The target is a HEAT repeat domain-containing protein from Streptomyces.

Target sequence: MSSDDYASLSCEELRKILILADHEQDAGTVQIILRILANRHQPVKQALVDWAQQDPATSKSIAVVVNEALKGPVNCH

Starting nanobody, numbered sequentially along the chain: QVQLQESGGGLVQPGGSLRLSCTASESILIFSSIGWYRQISGKERELVARISILSGSTDYSDSVKGRFTITRDNTKNTVYLQMNSLKRGDTAVYYCNARLLLDDEYRDIWGQGTQVTVSS

This is the structural model for those sequences.
């Protein structure tokens, strides 16, 4: 799957795919979805920056972090 | 809720071809896999073909291998079953199935079924 396959999808669809891909350990798909969401939605981009600075021993999974950022007050389209 | 709509069934002569379609109410990229099962009258539902959505890997029953092809069209939210060289033994109700990850559990979603009849 290429990034073109995902580019037209809604944020809600991308969220579902991210959770599935993370659950199935498909790191390639995870990275594609993260880039699309971060480019489209600043709260996701900021959450990923914050996540990267956390102690790996205590950090939440990337899918959890992104899912929480998508539930914030700013809508992702 | 996610729904699956099947189409393309009908009556066909032995040696003929049909293409079944399964269209989802959301992008098929949200599913772990989508496949086709069939129920021959008096028998249990059996796998025909399945495609793993993220990997693109396919799985076919031995009885259809080389004759049937499962493909997907992401832009139409549709999975197809191309059925060539049909035999009387392929007569069945064909069901679309999708596996969806929901609340950390895989769930099966089924279509309503479409009749395929191979007869002279």
């Amino acid at each position: 799957m290429s990034s073109d396959d995902y580019a037209s999808l809604s944020c809600e669809e991308l969220r579902k795919i991210l959770i599935l891909a993370d659950h199935e350990q498909d790191a390639g798909t995870v990275q594609i979805i993260l880039r699309i969401l971060a480019n489209r939605h600043q709260p996701v981009k900021q959450a990923l920056v914050d996540w990267a600075q956390q102690d790996p021993a205590t950090s939440k999974s990337i899918a959890v972090v992104v899912n929480e950022a998508l539930k914030g007050p700013v809508n992702c389209h | 809720q996610v729904q699956l709509q099947e189409s393309g069934g009908g009556l066909v002569q032995p040696g003929g071809s049909l293409r079944l379609s399964c269209t989802a109410s959301e992008s098929i990229l949200i599913f772990s896999s989508i496949g086709w099962y069939r129920q021959i009258s008096g028998k249990e539902r059996e796998l025909v073909a399945r495609i793993s959505i993220l990997s693109g890997s396919t799985d076919y029953s031995d009885s259809v291998k080389g004759r049937f092809t499962i493909t997907r069209d992401n832009t139409k939210n549709t999975v197809y079953l191309q059925m060539n060289s049909l035999k009387r033994g392929d007569t069945a109700v064909y069901y679309c199935n999708a596996r969806l990850l929901l609340d950390d559990e895989y769930r099966d979603i089924w279509g309503q079924g479409t009749q395929v009849t191979v007869s002279s």

All structures and effects here come from comparing computer predictions, and none has been measured.

The first step pairs I30A in the binder's CDR1 with L101I in CDR3. Predicted affinity falls sharply relative to the parent sequence, the best design so far. In the parent, I30 rests against the target's E13, K16 and I17, and L101 against its I19, L20 and H23. Alanine shortens one hydrophobic anchor and isoleucine reshapes the other, so either could be responsible. The variant has no reliable docked position, and both edits are dropped.

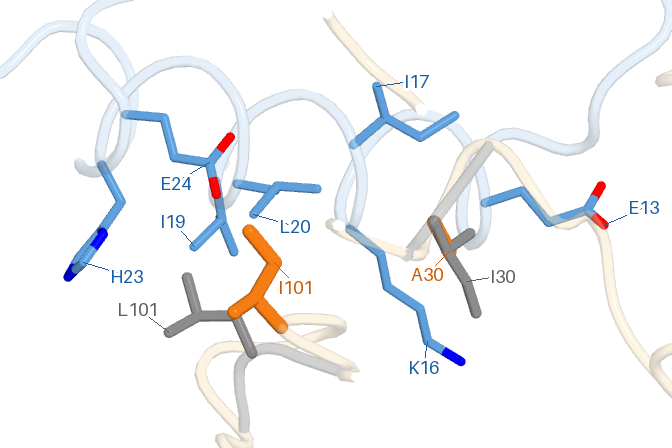
I30A and L101I overlaid on the parent's pose near target E13, K16, I17, I19, L20 and H23, with old side chains gray, new ones orange and target residues blue. The close-ups each come from a single predicted structure, whose polar contacts are dashed; the discussion ignores those that don't recur across predictions.

Next comes L101F alone, a large predicted regression from the parent sequence. Phenylalanine is hydrophobic too, but the complex no longer settles into a convincing arrangement. Its broad, rigid ring probably fits poorly where leucine meets the target's I19, L20 and H23. Leucine stays.

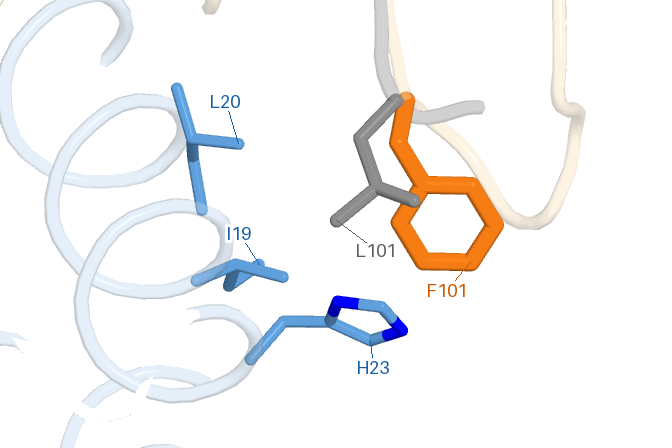
L101F overlaid on the parent's pose, beside target I19, L20 and H23.

For L29Y, in CDR1, we'd expect weaker binding than the parent's. The binder's L29 nestles among M1, D5, Y6 and I17 of the target. With tyrosine the docking becomes uncertain, perhaps because a bulky ring with a polar tip is hard to fit there. The edit is set aside.

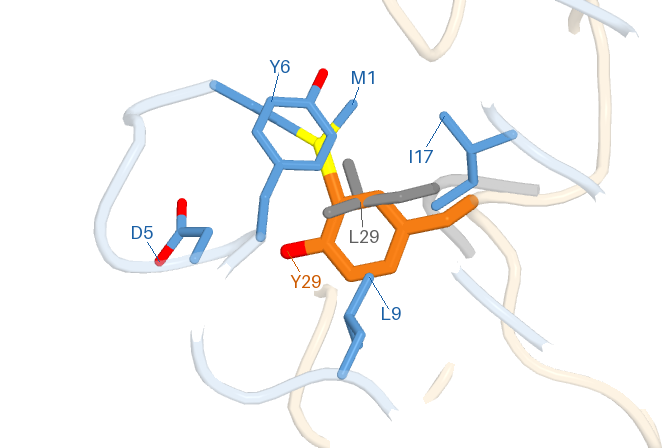
L29Y with target M1, D5, Y6, L9 and I17.

With L29I and the CDR2 edit L54P, the binder likely ranks far below the parent sequence. Isoleucine moves a branch closer to the backbone at the L29 anchor. Proline replaces a leucine that touches the target's L20, and it also constrains the loop. No dependable pose emerges to separate these effects, and neither edit is kept.

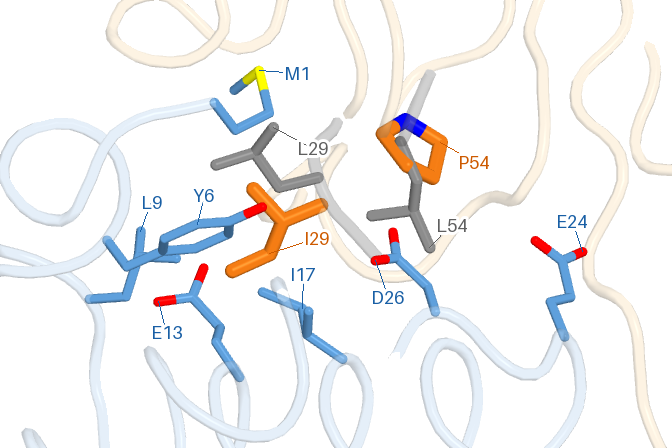
L29I and L54P overlaid on the parent's pose, near target M1, Y6, I17, E24 and D26.

The L29M and S32N mutant should bind much less avidly than the parent. Methionine trades leucine's compact branch for a longer, floppier chain. Asparagine enlarges the binder's S32, which hydrogen bonds to the target's E24. Both substitutions look mild, yet the binder's placement becomes unclear and the parent stands.

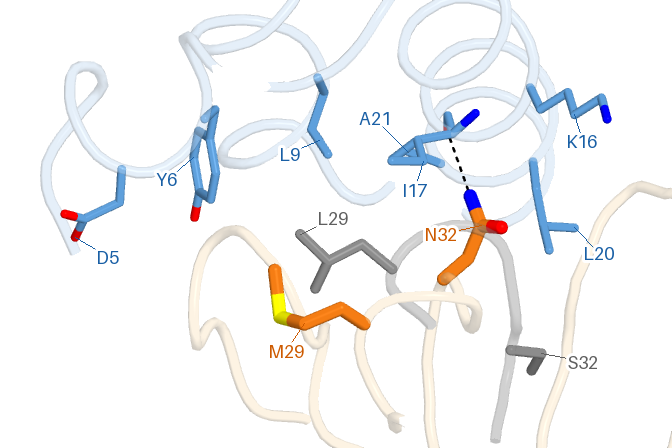
L29M and S32N among target D5, Y6, K16, I17, L20 and A21.

The next step combines I53P in CDR2 with D104Y in CDR3, and the predicted hold on the target tightens. The binder's I53 has no consistent contact, and proline there only grazes the target's M1. Its D104 just brushes target H23, whereas tyrosine lies against target I19.

Elsewhere, binder S32 gives up its hydrogen bond to E24 and leans on target L20, while binder L54 gains target Y6 and binder L29 loses target D5. Added hydrophobic contact and a stiffer CDR2 are both plausible causes of the gain. This variant becomes the parent sequence.

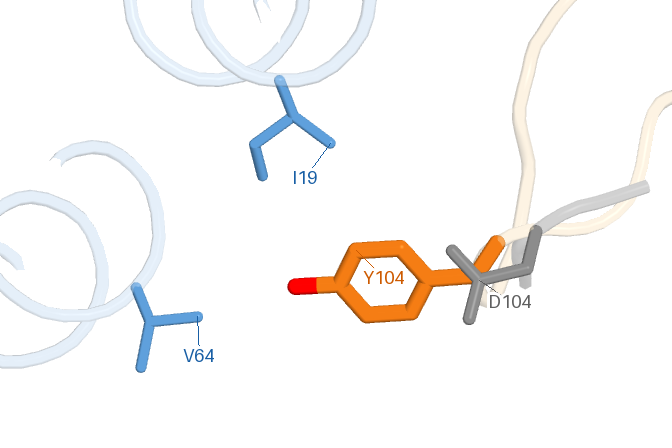
D104Y with target I19 and V64.

For S27D with F31A, both in CDR1, computed affinity drops steeply. The binder's S27 sits against the target's L9 and makes a backbone hydrogen bond to its E13, so aspartate would put a negative charge beside another. F31 only skims target L20, though its ring may help support the loop. The variant finds no clear binding position and is discarded.

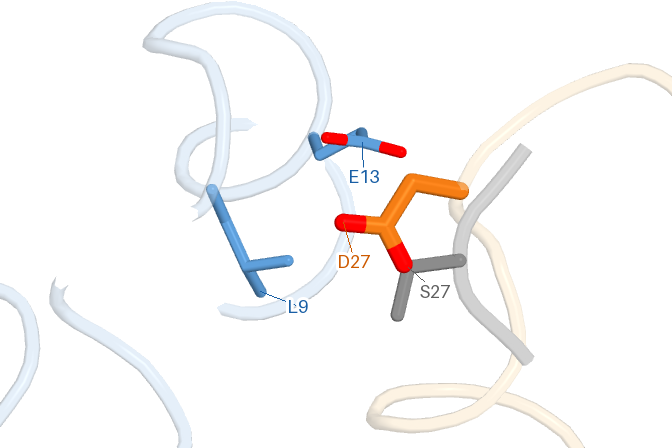
S27D overlaid on the parent's pose, next to target L9 and E13.

L100Q with L102R, both in CDR3, is a predicted improvement on the parent sequence. Neither leucine holds a lasting contact with the target. Afterwards, binder Q100 lightly touches target K16, R102 still has no regular partner, and Y104 loses its contact with target I19. These contacts don't explain the gain, although a more positive binder may suit an acidic target. Both edits are carried forward.

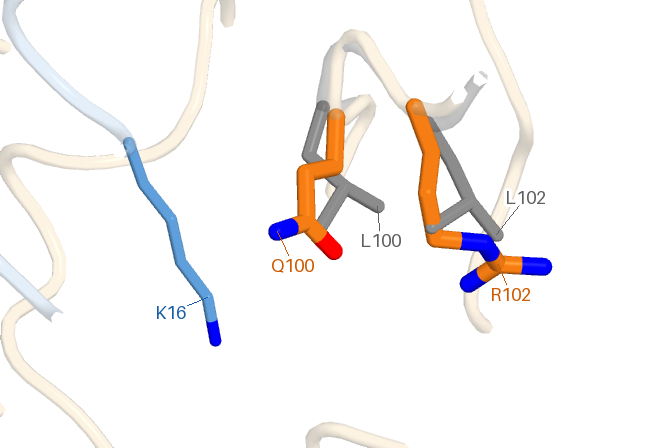
L100Q and L102R with target K16.

For S27G together with I30V, we'd expect far weaker binding than the parent's. Glycine removes the binder side chain lying against the target's L9 and E13, and makes the backbone more flexible. Valine trims the anchor on target E13, K16 and I17. These small losses may add up in CDR1, but the pose is too uncertain to tell. Both are dropped.

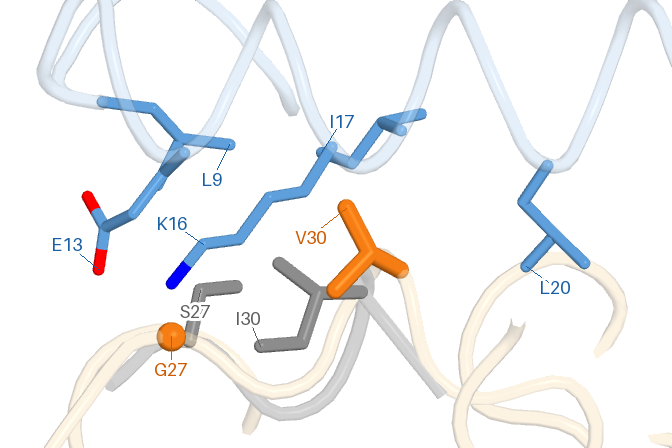
S27G and I30V overlaid on the parent's pose, by target L9, E13, K16, I17 and L20.

With I30A and L101I, now made on the updated parent sequence, the binder likely ranks far lower. The original side chains still cover the target helix from E13 to H23, and altering them again leaves no credible docking. The edits adopted since the first step evidently don't compensate, so the parent is unchanged.

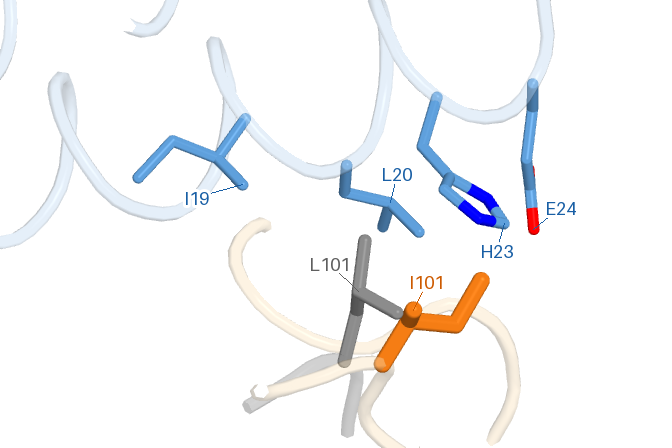
L101I overlaid on the parent's pose, beside target I19, L20, H23 and E24.

The L54R mutant should bind more avidly than the parent sequence. Leucine at this CDR2 position contacts the target's Y6, I17, L20 and T29. Arginine keeps L20, picks up A21, and forms salt bridges with the target's E24 and D26.

Arginine seems well matched to a spot where hydrophobic surface borders acidic residues: its carbon stem can lie along the first while its charged tip reaches the second. As a lone edit, L54R earns the credit, and it joins the parent sequence.

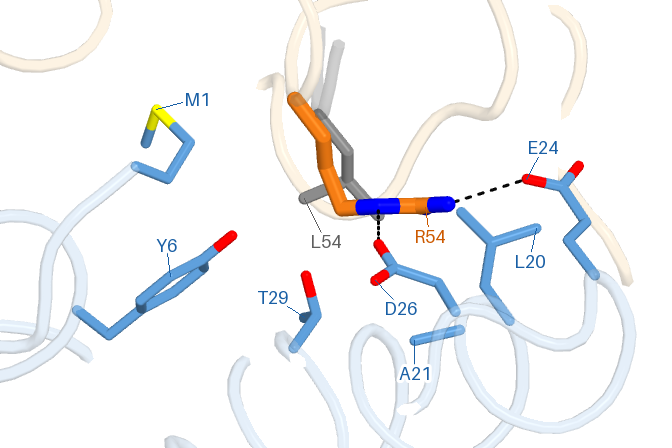
L54R with target Y6, L20, A21, E24, D26 and T29.

Then come E26R in CDR1 and P53L in CDR2, and the modelled hold becomes much looser. The binder's E26 forms a salt bridge with target K16 while sitting close to the like-charged E13. Arginine loses that bridge and makes only glancing contact with E13. Leucine at 53, like proline, hardly touches target M1.

Binder S27 also stops packing against target L9 and E13, and binder L29 leaves target I17. L29 regains target D5 and S32 recovers its bond to target E24, but apparently that is not enough. The lost bridge is a reasonable suspect, though removing the proline could matter too. Neither edit is kept.

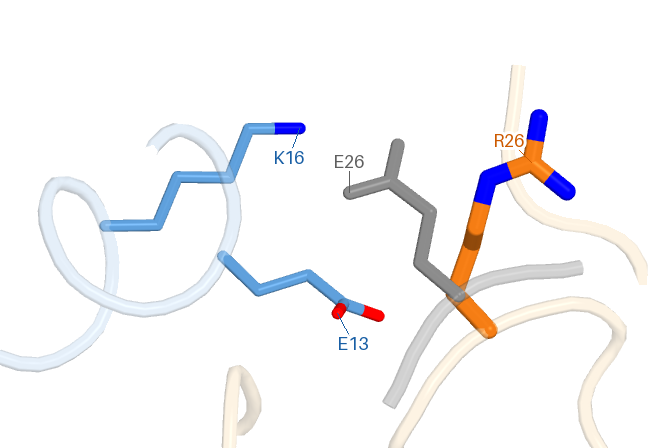
E26R with target E13 and K16.

For I30A with the CDR3 edit Y106I, predicted affinity falls a long way. The binder's Y106 lies on target H23 and hydrogen bonds to target E24, and isoleucine offers neither the ring nor the hydroxyl. Since the I30 anchor shrinks at the same time, tyrosine's own contribution is unresolved. The complex has no trustworthy pose, and the parent stays.

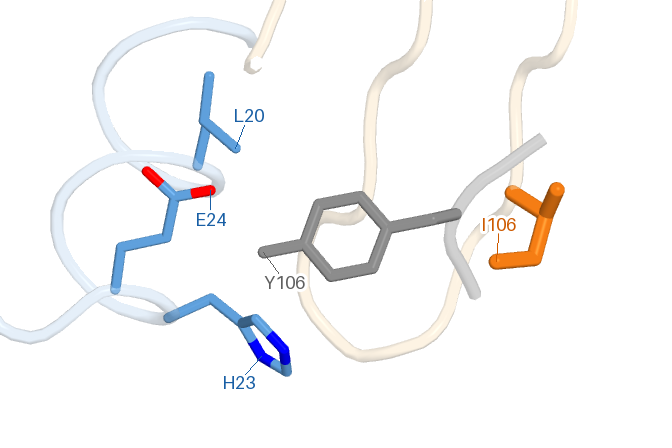
Y106I overlaid on the parent's pose, near target L20, H23 and E24.

E26Q with L29F is a large computed setback from the parent sequence. Glutamine removes the charge behind the binder's salt bridge to target K16. Phenylalanine puts a ring where leucine fits against target M1, Y6 and I17. The docking is uncertain, as it is with tyrosine at 29, which hints that rings suit this site poorly. Both edits are left behind.

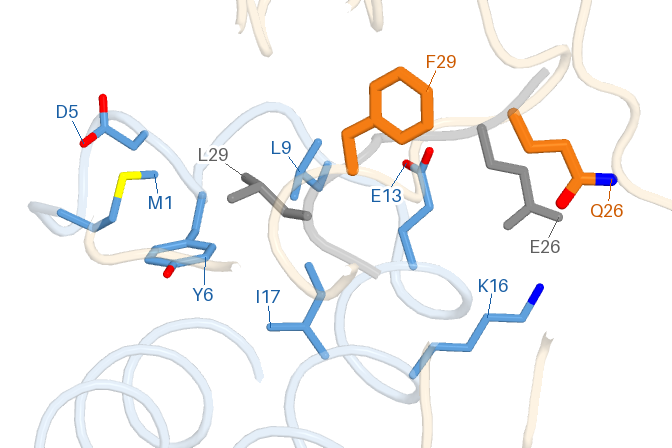
E26Q and L29F overlaid on the parent's pose, near target M1, Y6, E13, K16 and I17.

For R54K, we'd expect binding about on par with the parent's. Lysine keeps the salt bridge to target D26 but gives up the bridge to E24 and the packing against L20 and A21. Binder E26, meanwhile, gains contact with target E13. The similar result suggests that a positive charge reaching D26 matters more than arginine's other contacts. Arginine remains in place.

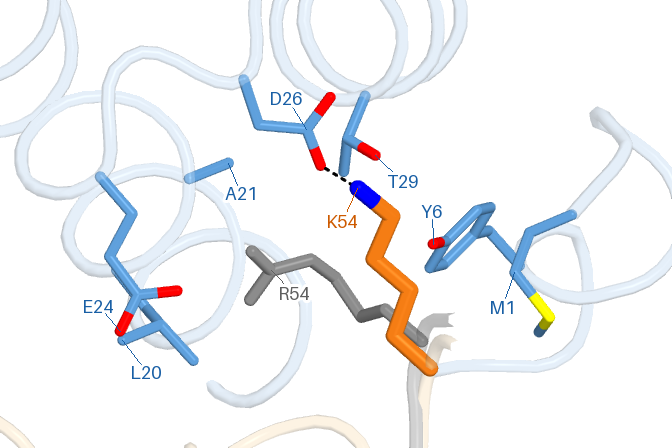
R54K with target L20, A21, E24 and D26.

With S27Q, the binder likely ranks far below the parent sequence. Serine tucks against the target's L9 and E13, and the much longer glutamine yields no well-defined complex. It may crowd the close approach needed for the backbone hydrogen bond to E13. Serine is retained.

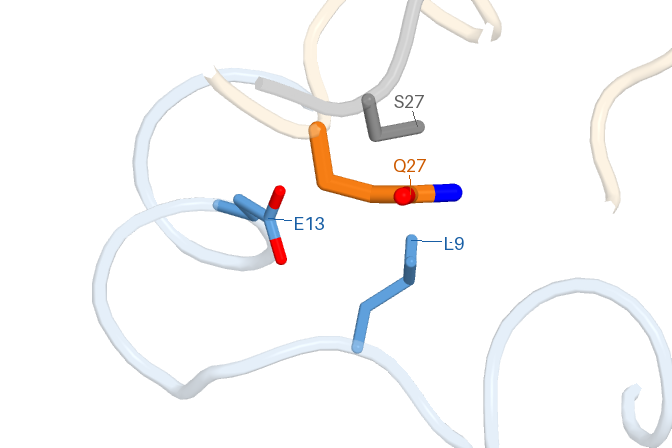
S27Q overlaid on the parent's pose, next to target L9 and E13.

The I30W and S32M mutant should bind far less avidly than the parent. Both edits add bulk where CDR1 already meets the target helix, with I30 on its E13, K16 and I17, and S32 on its L20. Crowding is a plausible cause, though without a reliable pose it can't be pinned on either residue. The pair is dropped.

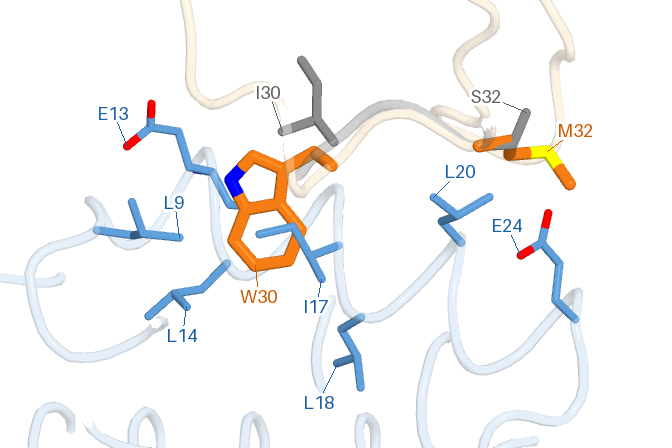
I30W and S32M overlaid on the parent's pose, near target E13, L14, I17, L18, L20 and E24.

The best design overall carries I53P, L54R, L100Q, L102R and D104Y. It is predicted to bind far better than the starting nanobody, with a confidently modelled interface in which binder Y104 again rests on target I19.

Final sequence: QVQLQESGGGLVQPGGSLRLSCTASESILIFSSIGWYRQISGKERELVARISPRSGSTDYSDSVKGRFTITRDNTKNTVYLQMNSLKRGDTAVYYCNARQLRDYEYRDIWGQGTQVTVSS

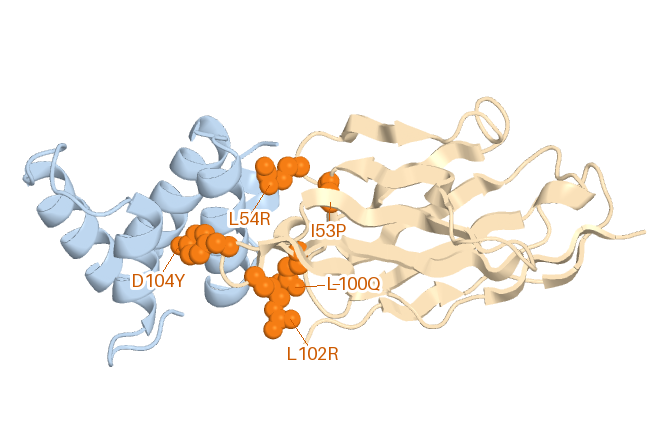
The whole final complex, with the target pale blue, the binder pale orange and side chains that differ from the start as orange spheres.

For this target, the predictions favor closely fitted hydrophobic side chains along the helix from E13 to E24 and the patch beside it. That means binder L29 against the target's M1, Y6 and I17, binder I30 against its E13, K16 and I17, and binder L101 against its I19, L20 and H23. Small serines at 27 and 32 appear to let CDR1 sit close. Variants that alter any of these positions all fare worse, though only L29Y, L101F and S27Q are tested alone.

Around that core, the predictions favor complementary charge and hydrogen bonding. The best-supported addition is a long, positive side chain at binder position 54, arginine or lysine, reaching target D26. The favored design also keeps binder E26 paired with target K16, and Y106 against target H23 and E24. P53 with Y104, and Q100 with R102, are supported only as pairs.

The things to avoid, on these predictions, are aromatic rings at 29 or 101, extra length at 27, and combinations that resize I30 or remove the negative charge at 26. The room for improvement appears to lie in CDR2 and the lightly engaged parts of CDR3, with the hydrophobic anchors left intact.